The target is an M67 family peptidase from a Nitrososphaeria archaeon.

Target sequence: MVLKIKNEDLKKIINHCLESSPEECCGLLIGKKIQHEVIIERVKITKNIYPYDKRVGYVVDPLEYLEAEKEAEKEGLEVVGVYHSHIGSQPSPSMRDLEQAIPGYIYLILSVSYNLTFRAWIIEEEKKTFREEKIEII

Starting nanobody, numbered sequentially along the chain: QVQLQESGGGLVQPGGSLRLSCAASGTTGFLNNVGWYRQAPGKERELVASIIGDIVIVYAESVEGRFTISRDNVKNTLYLQMNSLKPEDTAMYYCRDVYRRSWGQGTQVTVSS

Predicted complex (target, then binder):
């Protein structure tokens, strides 16, 4: 499976995560799934409402999540994933990420450190593990 | 596959109270990302209250201070205690398990004199 994202949307995500540092940022990926592709049509910046140290955790606001679902449905789209940042650590999912992950969603994780890096992941429902997916910037 | 069944709805006067229940079956775990939603006639569905793991509870502004969400992981049951009910709380109430993408069938709450 391949994640396809426009350069302008990726820049929006990157700017959000840089502006939020040293707190983790999060948001929603809105688009569609076609065959072996997840195509991001737009991104929605959301609040990180994690009630503890936001430098090491995130929670997407469920009010914003529901609104995004309703808006996407009106456009013939869906929420297909979540993006969030890690501060000073690898762009790989943690155990907390696994526990809150929605099966079938793409998770775009950005590492804010010396170098900005990012990787895409999908949770495998049966194994409750993440698999890395390819990213194509379009 | 999880199945969700709401109960506890009914007709109540303004200022009254109701307690909704949502029983989960077909699962062996606790409900990790769950919530109550409602839809009034002619309106879109809205979030009422949500529990996200053991981390956070979120309420819609319109119900904060009046409604309380809770969960019994032993019984796999989600609750909504609704106090100081108002006519604008009239709606079909649904429970949802976001992780399993499952909705309940709904239970009607009607607040009128």

Every structure and binding effect described here is a computational prediction, not a measurement.

## Round 1: three positions in CDR3

With methionine in place of Arg96, valine in place of Tyr99 and lysine in place of Arg101, the nanobody is predicted to bind far more weakly than the starting design. Originally, Arg96 forms a salt bridge with target Glu69, Tyr99 rests on target Ala101 and Pro103, and Arg101 hydrogen-bonds to the backbone of that proline. The variant cannot be placed reliably, so its contacts are unknown. Methionine cannot make the salt bridge, a plausible cost, but any of the three changes could contribute. The starting design remains the current lead.

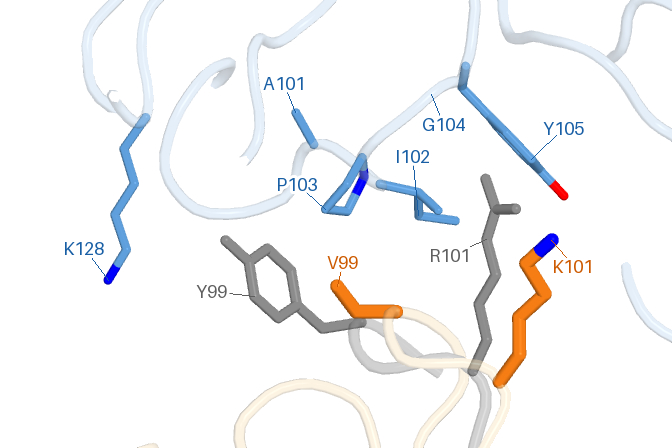
Lysine in place of Arg101 and valine in place of Tyr99, laid onto the earlier pose, with old side chains gray, new ones orange and target residues, including Ala101, Pro103 and Tyr105, blue. Dashes in these pictures mark polar contacts in a single prediction; only those that persist from model to model count as bonds in the text.

## Round 2: positions 33 and 50

Carrying tryptophan in place of Asn33 and threonine in place of Ser50, the modelled complex appears more stable than that of the current lead. Asn33 has no steady partner, whereas the tryptophan lies against target Pro62, Tyr65 and Ile102. Position 50 touches target Pro62 either way. Covering a hydrophobic patch with a broad indole ring is the likelier source of the gain, although the two substitutions are not tested separately. Both are carried forward.

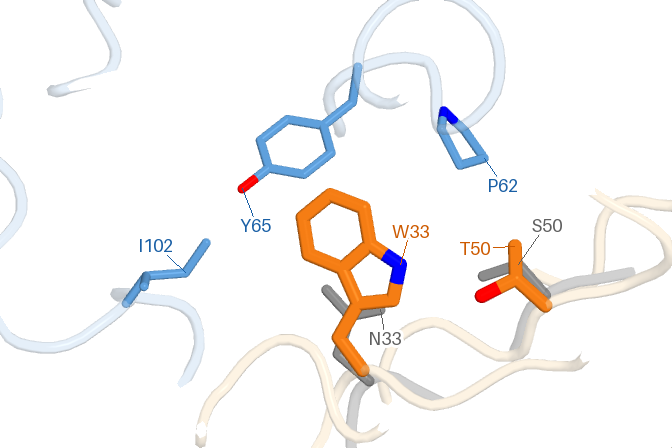
Tryptophan in place of Asn33 and threonine in place of Ser50, with target Pro62, Tyr65 and Ile102.

## Round 3: positions 50, 56 and 100

Putting serine in place of Thr50, arginine in place of Val56 and tyrosine in place of Arg100 seems to do little to predicted binding. Serine keeps the contact with target Pro62. Arg56 stays on target Pro51, trading Val59 for a hydrogen bond to the Ile49 backbone, and position 100 has no steady contact in either form. Binder Arg101 leaves target Tyr105 but also escapes the like charge of target Lys33. These exchanges may roughly cancel, and the current lead stays.

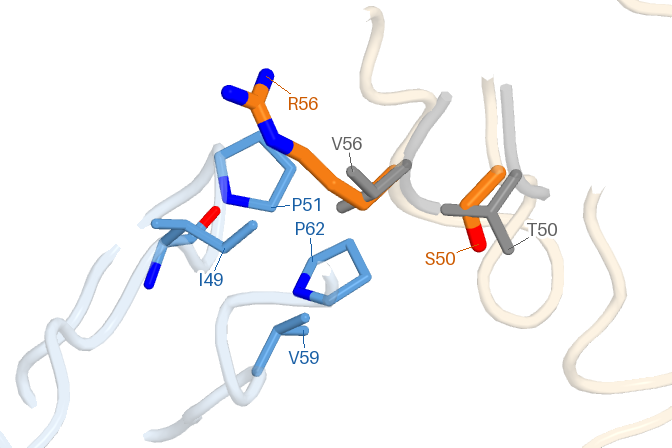
Arginine in place of Val56 and serine in place of Thr50, with target Ile49, Pro51, Val59 and Pro62.

## Round 4: positions 31 and 50

If valine goes in place of Leu31 and methionine in place of Thr50, the current lead is expected to remain much the better binder. Neither residue at 31 engages the target steadily. Methionine still meets target Pro62, but binder Trp33 loses target Ile102. Since positions 33 and 50 share that proline, a longer side chain at 50 may crowd the tryptophan, though an indirect effect from position 31 is also possible.

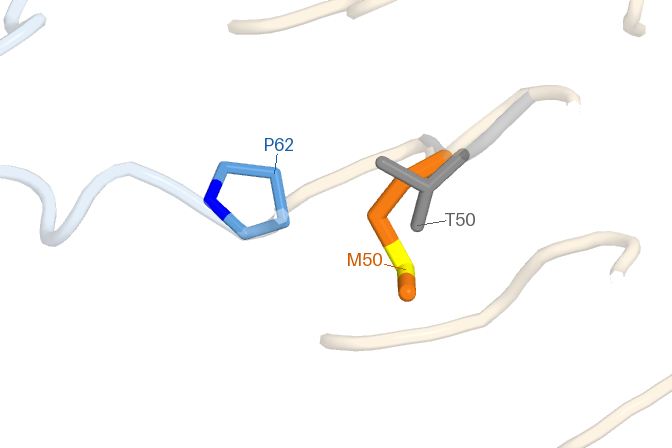
Methionine in place of Thr50, beside target Pro62.

## Round 5: position 56

For methionine in place of Val56, computed affinity comes out essentially flat against the current lead. The valine touches target Pro51 and Val59; the methionine keeps Pro51 and reaches Ile49, while binder Ile55 takes over Val59. The same nonpolar surface stays covered, which probably explains the tolerance. The substitution is not kept.

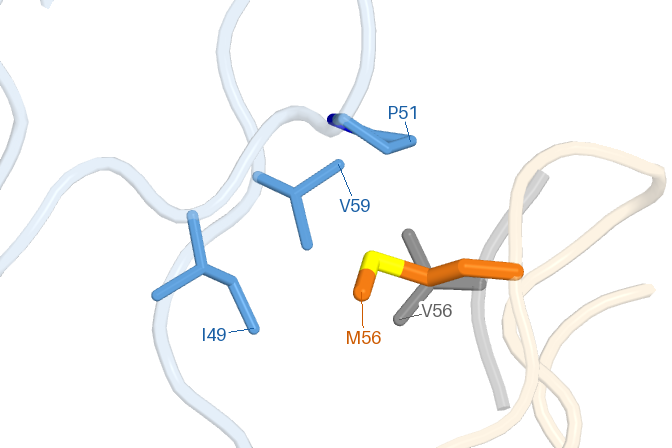
Methionine in place of Val56, with target Ile49, Pro51 and Val59.

## Round 6: a change in each CDR

With arginine in place of Trp33, alanine in place of Val56 and isoleucine in place of Val98, the variant is predicted to bind far more weakly than the current lead. Arg33 abandons the tryptophan's hydrophobic patch for target Gln100, hydrogen-bonding to its backbone. Ala56 has no steady contact, and position 98 moves from target Tyr65 to Pro62.

The whole nanobody shifts: its Tyr99 gains a hydrogen bond to the backbone of target Val60, while its Asn32 loses one to the backbone of target Glu99. Swapping the indole for a charged group is a likely cause, but the other changes may share the blame. None is kept.

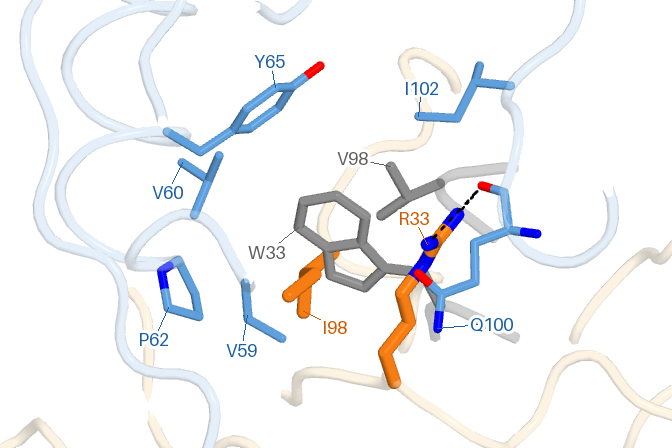
Arginine in place of Trp33 and isoleucine in place of Val98, with target Pro62, Tyr65, Gln100 and Ile102.

## Round 7: positions 31, 56 and 99

Carrying asparagine in place of Leu31, phenylalanine in place of Val56 and methionine in place of Tyr99, the modelled complex appears much less stable than that of the current lead, which stays. Position 31 still has no steady partner, and Phe56 touches target Ile49 and Pro51, as the tolerated methionine does. Tyr99, which in this lead lies on target Pro103 and Lys128, gives way to a methionine on target Ile102, and binder Trp33 loses that same isoleucine. The two may compete for it, or losing Leu31 may unsettle the loop that carries the tryptophan.

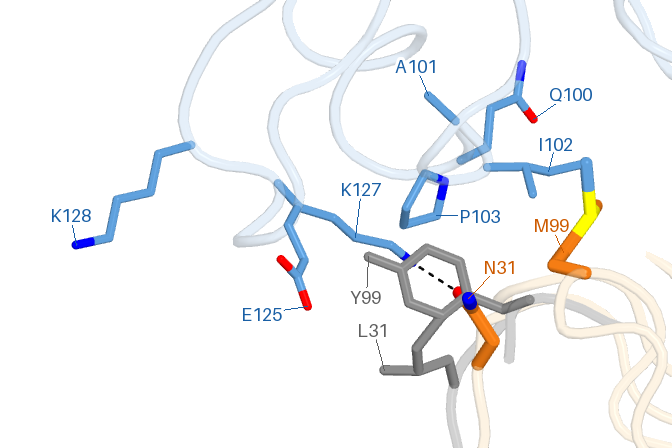
Methionine in place of Tyr99 and asparagine in place of Leu31, with target residues including Ile102, Pro103 and Lys128.

## Round 8: position 53

Phenylalanine in place of Gly53 seems to help predicted binding. Glycine makes no steady contact, whereas the ring settles against target Gln100. Binder Ile55 takes over target Val59 from binder Val56, and binder Asn32 loses its hydrogen bond to target Glu99. This lone substitution earns the credit, probably because the newly buried surface outweighs the lost bond. It joins the current lead.

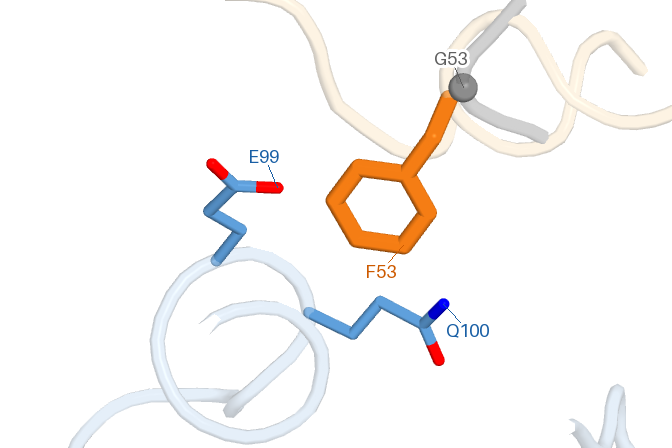
Phenylalanine in place of Gly53, with target Glu99 and Gln100.

## Round 9: position 99

If alanine goes in place of Tyr99, the current lead is expected to be roughly matched. Here the tyrosine covers target Ala101, Ile102 and Pro103, while alanine only grazes the last two. Binder Asn32 regains its bond to the target Glu99 backbone. Either the ring contributes little or the recovered bond makes up for it. The lead keeps its tyrosine.

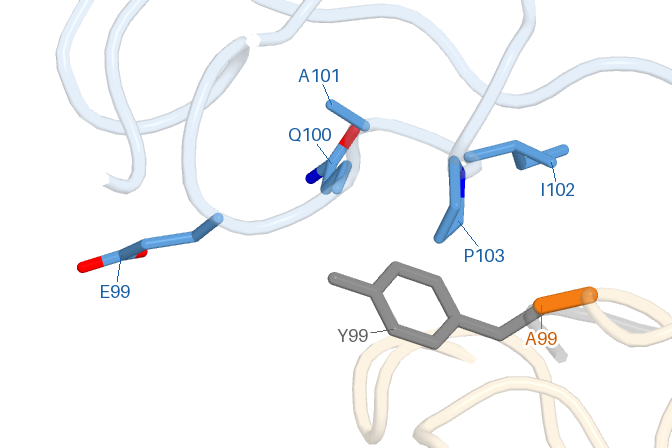
Alanine in place of Tyr99, with target Glu99 through Pro103.

## Round 10: positions 52 and 96

For threonine in place of both Ile52 and Arg96, computed affinity falls far below that of the current lead, and neither change is kept. Ile52 normally sits on target Val59 and Pro62, and binder Arg96 pairs with target Glu69. No dependable bound arrangement emerges for the variant, but threonine offers less hydrophobic surface and no charge. As in round 1, removing Arg96 accompanies an uncertain pose, which implicates the salt bridge without isolating it.

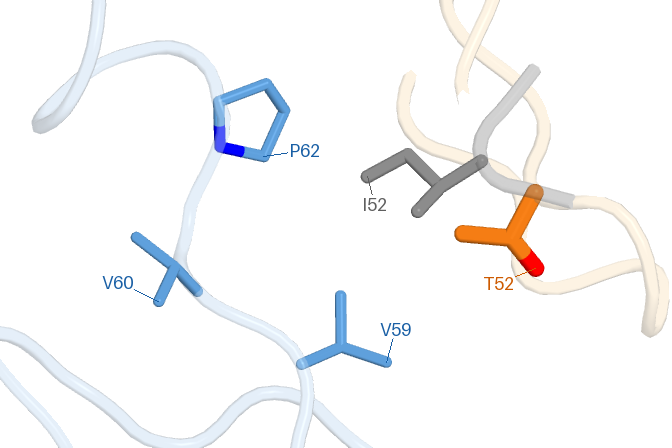
Threonine in place of Ile52, with target Val59, Val60 and Pro62.

## Round 11: position 30

With glutamate in place of Phe30, the variant and the current lead are predicted to bind about equally. Neither side chain holds a steady contact with the target, which probably explains why so large a change in chemistry passes unnoticed. Phe30 stays.

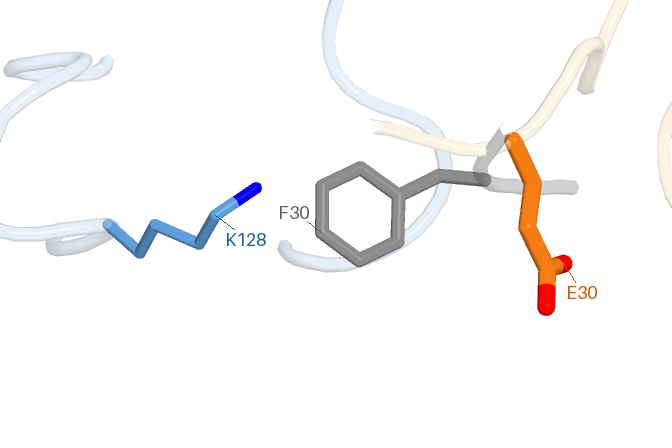
Glutamate in place of Phe30, with target Lys128.

## Round 12: positions 28, 53 and 99

Carrying aspartate in place of Thr28, leucine in place of Phe53 and glutamine in place of Tyr99, the modelled complex appears more stable than that of the current lead. Position 28 has no steady contact before or after. Leu53 extends the phenylalanine's contact with target Gln100 to target Arg96 and Glu99. Gln99 exchanges the tyrosine's packing for hydrogen bonds to the target backbone at Glu99, Gln100 and Ala101, and binder Asn32 recovers its bond to the same stretch.

An amide can both donate and accept hydrogen bonds, so it plausibly suits exposed backbone better than a ring does, though the leucine may matter as much. All three substitutions are carried forward.

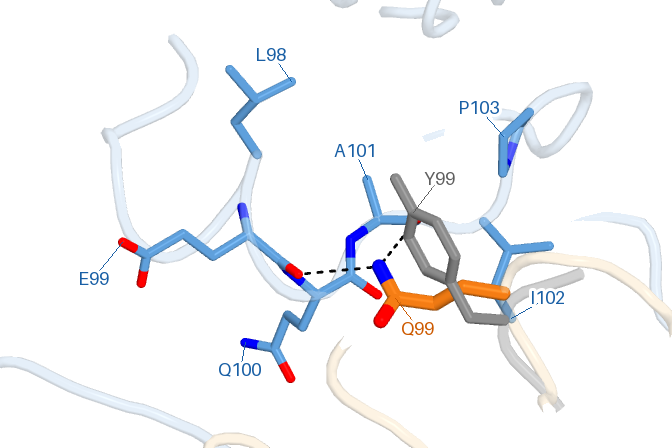
Glutamine in place of Tyr99, with target Leu98 through Pro103.

## Round 13: positions 53, 56 and 99

Putting asparagine in place of Leu53, alanine in place of Val56 and asparagine in place of Gln99 seems to hurt predicted binding. Asn53 hydrogen-bonds to target Gln100 but gives up target Arg96 and Glu99. Of the valine's target partners, Ile49, Pro51 and Val59, alanine keeps only the proline. Asn99, one methylene shorter than glutamine, bonds only to target Ala101, and binder Val98 loses target Tyr65 and Ile102. Several small losses probably add up, and the current lead stands.

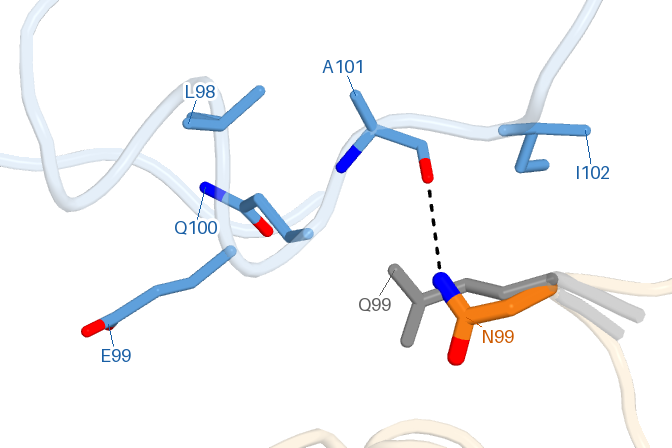
Asparagine in place of Gln99, with target Leu98 through Ile102.

## Round 14: position 101

If glycine goes in place of Arg101, the variant is expected to bind about as well as the current lead. The arginine hydrogen-bonds to the target Pro103 backbone and leans on target Tyr105, but it also sits near the positive charge of target Lys33. Glycine loses all of these, so relief of repulsion may offset the lost contacts. Arg101 is retained.

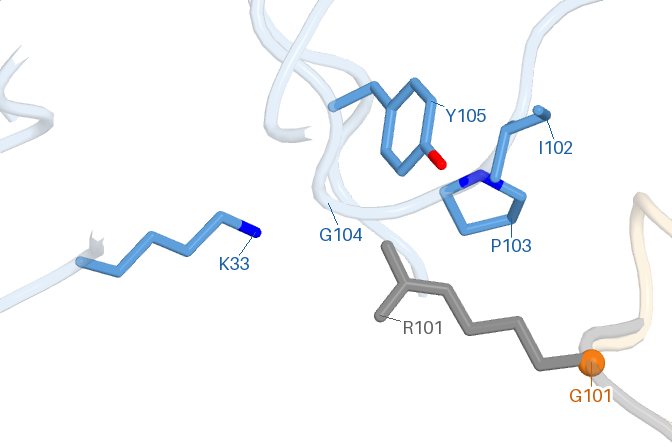
Glycine in place of Arg101, with target Lys33, Pro103 and Tyr105.

## Round 15: positions 32, 50 and 101

For tryptophan in place of Asn32, asparagine in place of Thr50 and tryptophan in place of Arg101, computed affinity is down against the current lead. Trp32 only brushes target Glu99, forfeiting the backbone hydrogen bond, and binder Leu53 loses that glutamate too. Asn50 still meets target Pro62, though with a more polar group. Trp101 keeps the arginine's favorable contacts, sheds the repulsion and reaches target Ile102, which binder Val98 loses. Positions 32 and 50 look the likelier culprits, and none of the three changes is kept.

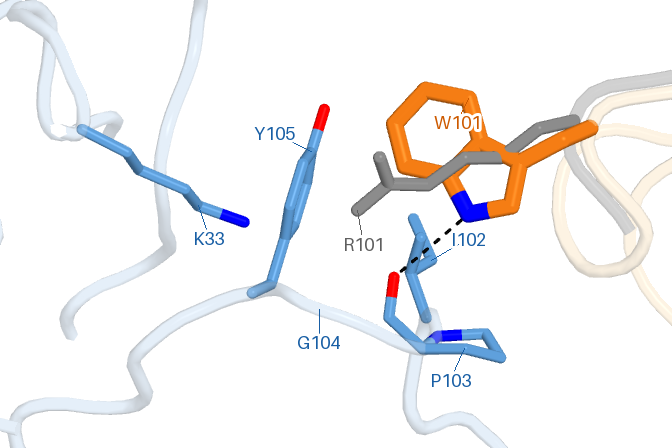
Tryptophan in place of Arg101, with target Lys33, Ile102, Pro103 and Tyr105.

## Round 16: positions 32 and 50

With leucine in place of both Asn32 and Thr50, the variant is predicted to bind far more weakly than the current lead. Leu32 touches target Glu99, but its side chain cannot hydrogen-bond. Leu50 stays on target Pro62, while binder Trp33, Val56 and Val58 lose target Ile102, Val59 and Leu63, respectively. The tryptophan suffers the same loss with Met50, again suggesting crowding, although the change at 32 may contribute. Both leucines are dropped.

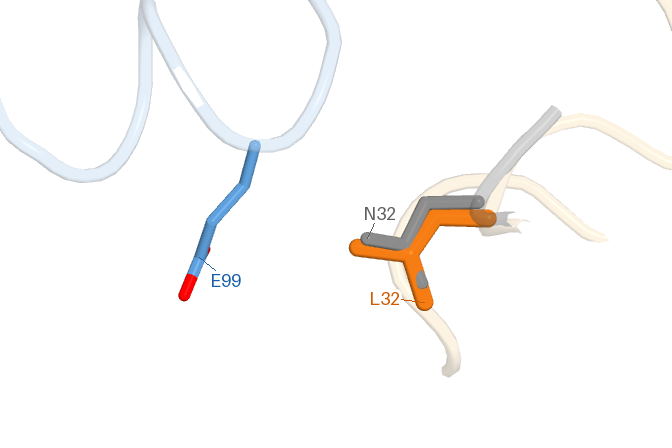
Leucine in place of Asn32, beside target Glu99.

## What the predictions favor

The best design is the lead from round 12, predicted to bind far better than the start. It carries Trp33 and Thr50 from round 2, together with Asp28, Leu53 and Gln99.

Final sequence: QVQLQESGGGLVQPGGSLRLSCAASGTDGFLNWVGWYRQAPGKERELVATIILDIVIVYAESVEGRFTISRDNVKNTLYLQMNSLKPEDTAMYYCRDVQRRSWGQGTQVTVSS

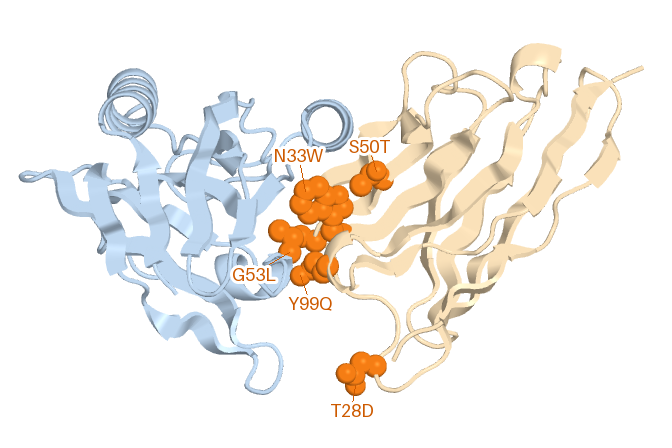
The whole final complex, with the target pale blue, the binder pale orange and side chains that differ from the start as orange spheres.

The predictions favor hydrophobic cover for target Pro62, Tyr65 and Ile102, supplied by the binder's tryptophan at 33 with Leu47, Ile52, Val58 and Val98 around it. Binder Ile55 and Val56 extend that cover toward target Pro51, and binder Tyr37 covers target Leu66. Along target Glu99 to Ala101, the preferred arrangement has amides that reach the backbone, Asn32 and Gln99, and a sizeable nonpolar side chain at 53. Every lead also keeps binder Arg96, which pairs with target Glu69, and binder Glu44, which pairs with target Lys70 and Lys74.

Position 50 appears best kept small, as serine or threonine. The predictions also argue against removing binder Arg96, putting a charge at 33, replacing Asn32 with a hydrophobe, trimming 56 to alanine or disturbing Leu31, although each of these warnings rests on combined substitutions. Single changes show where there is latitude: glutamate at 30, methionine at 56 and glycine at 101 each leave predicted binding about the same.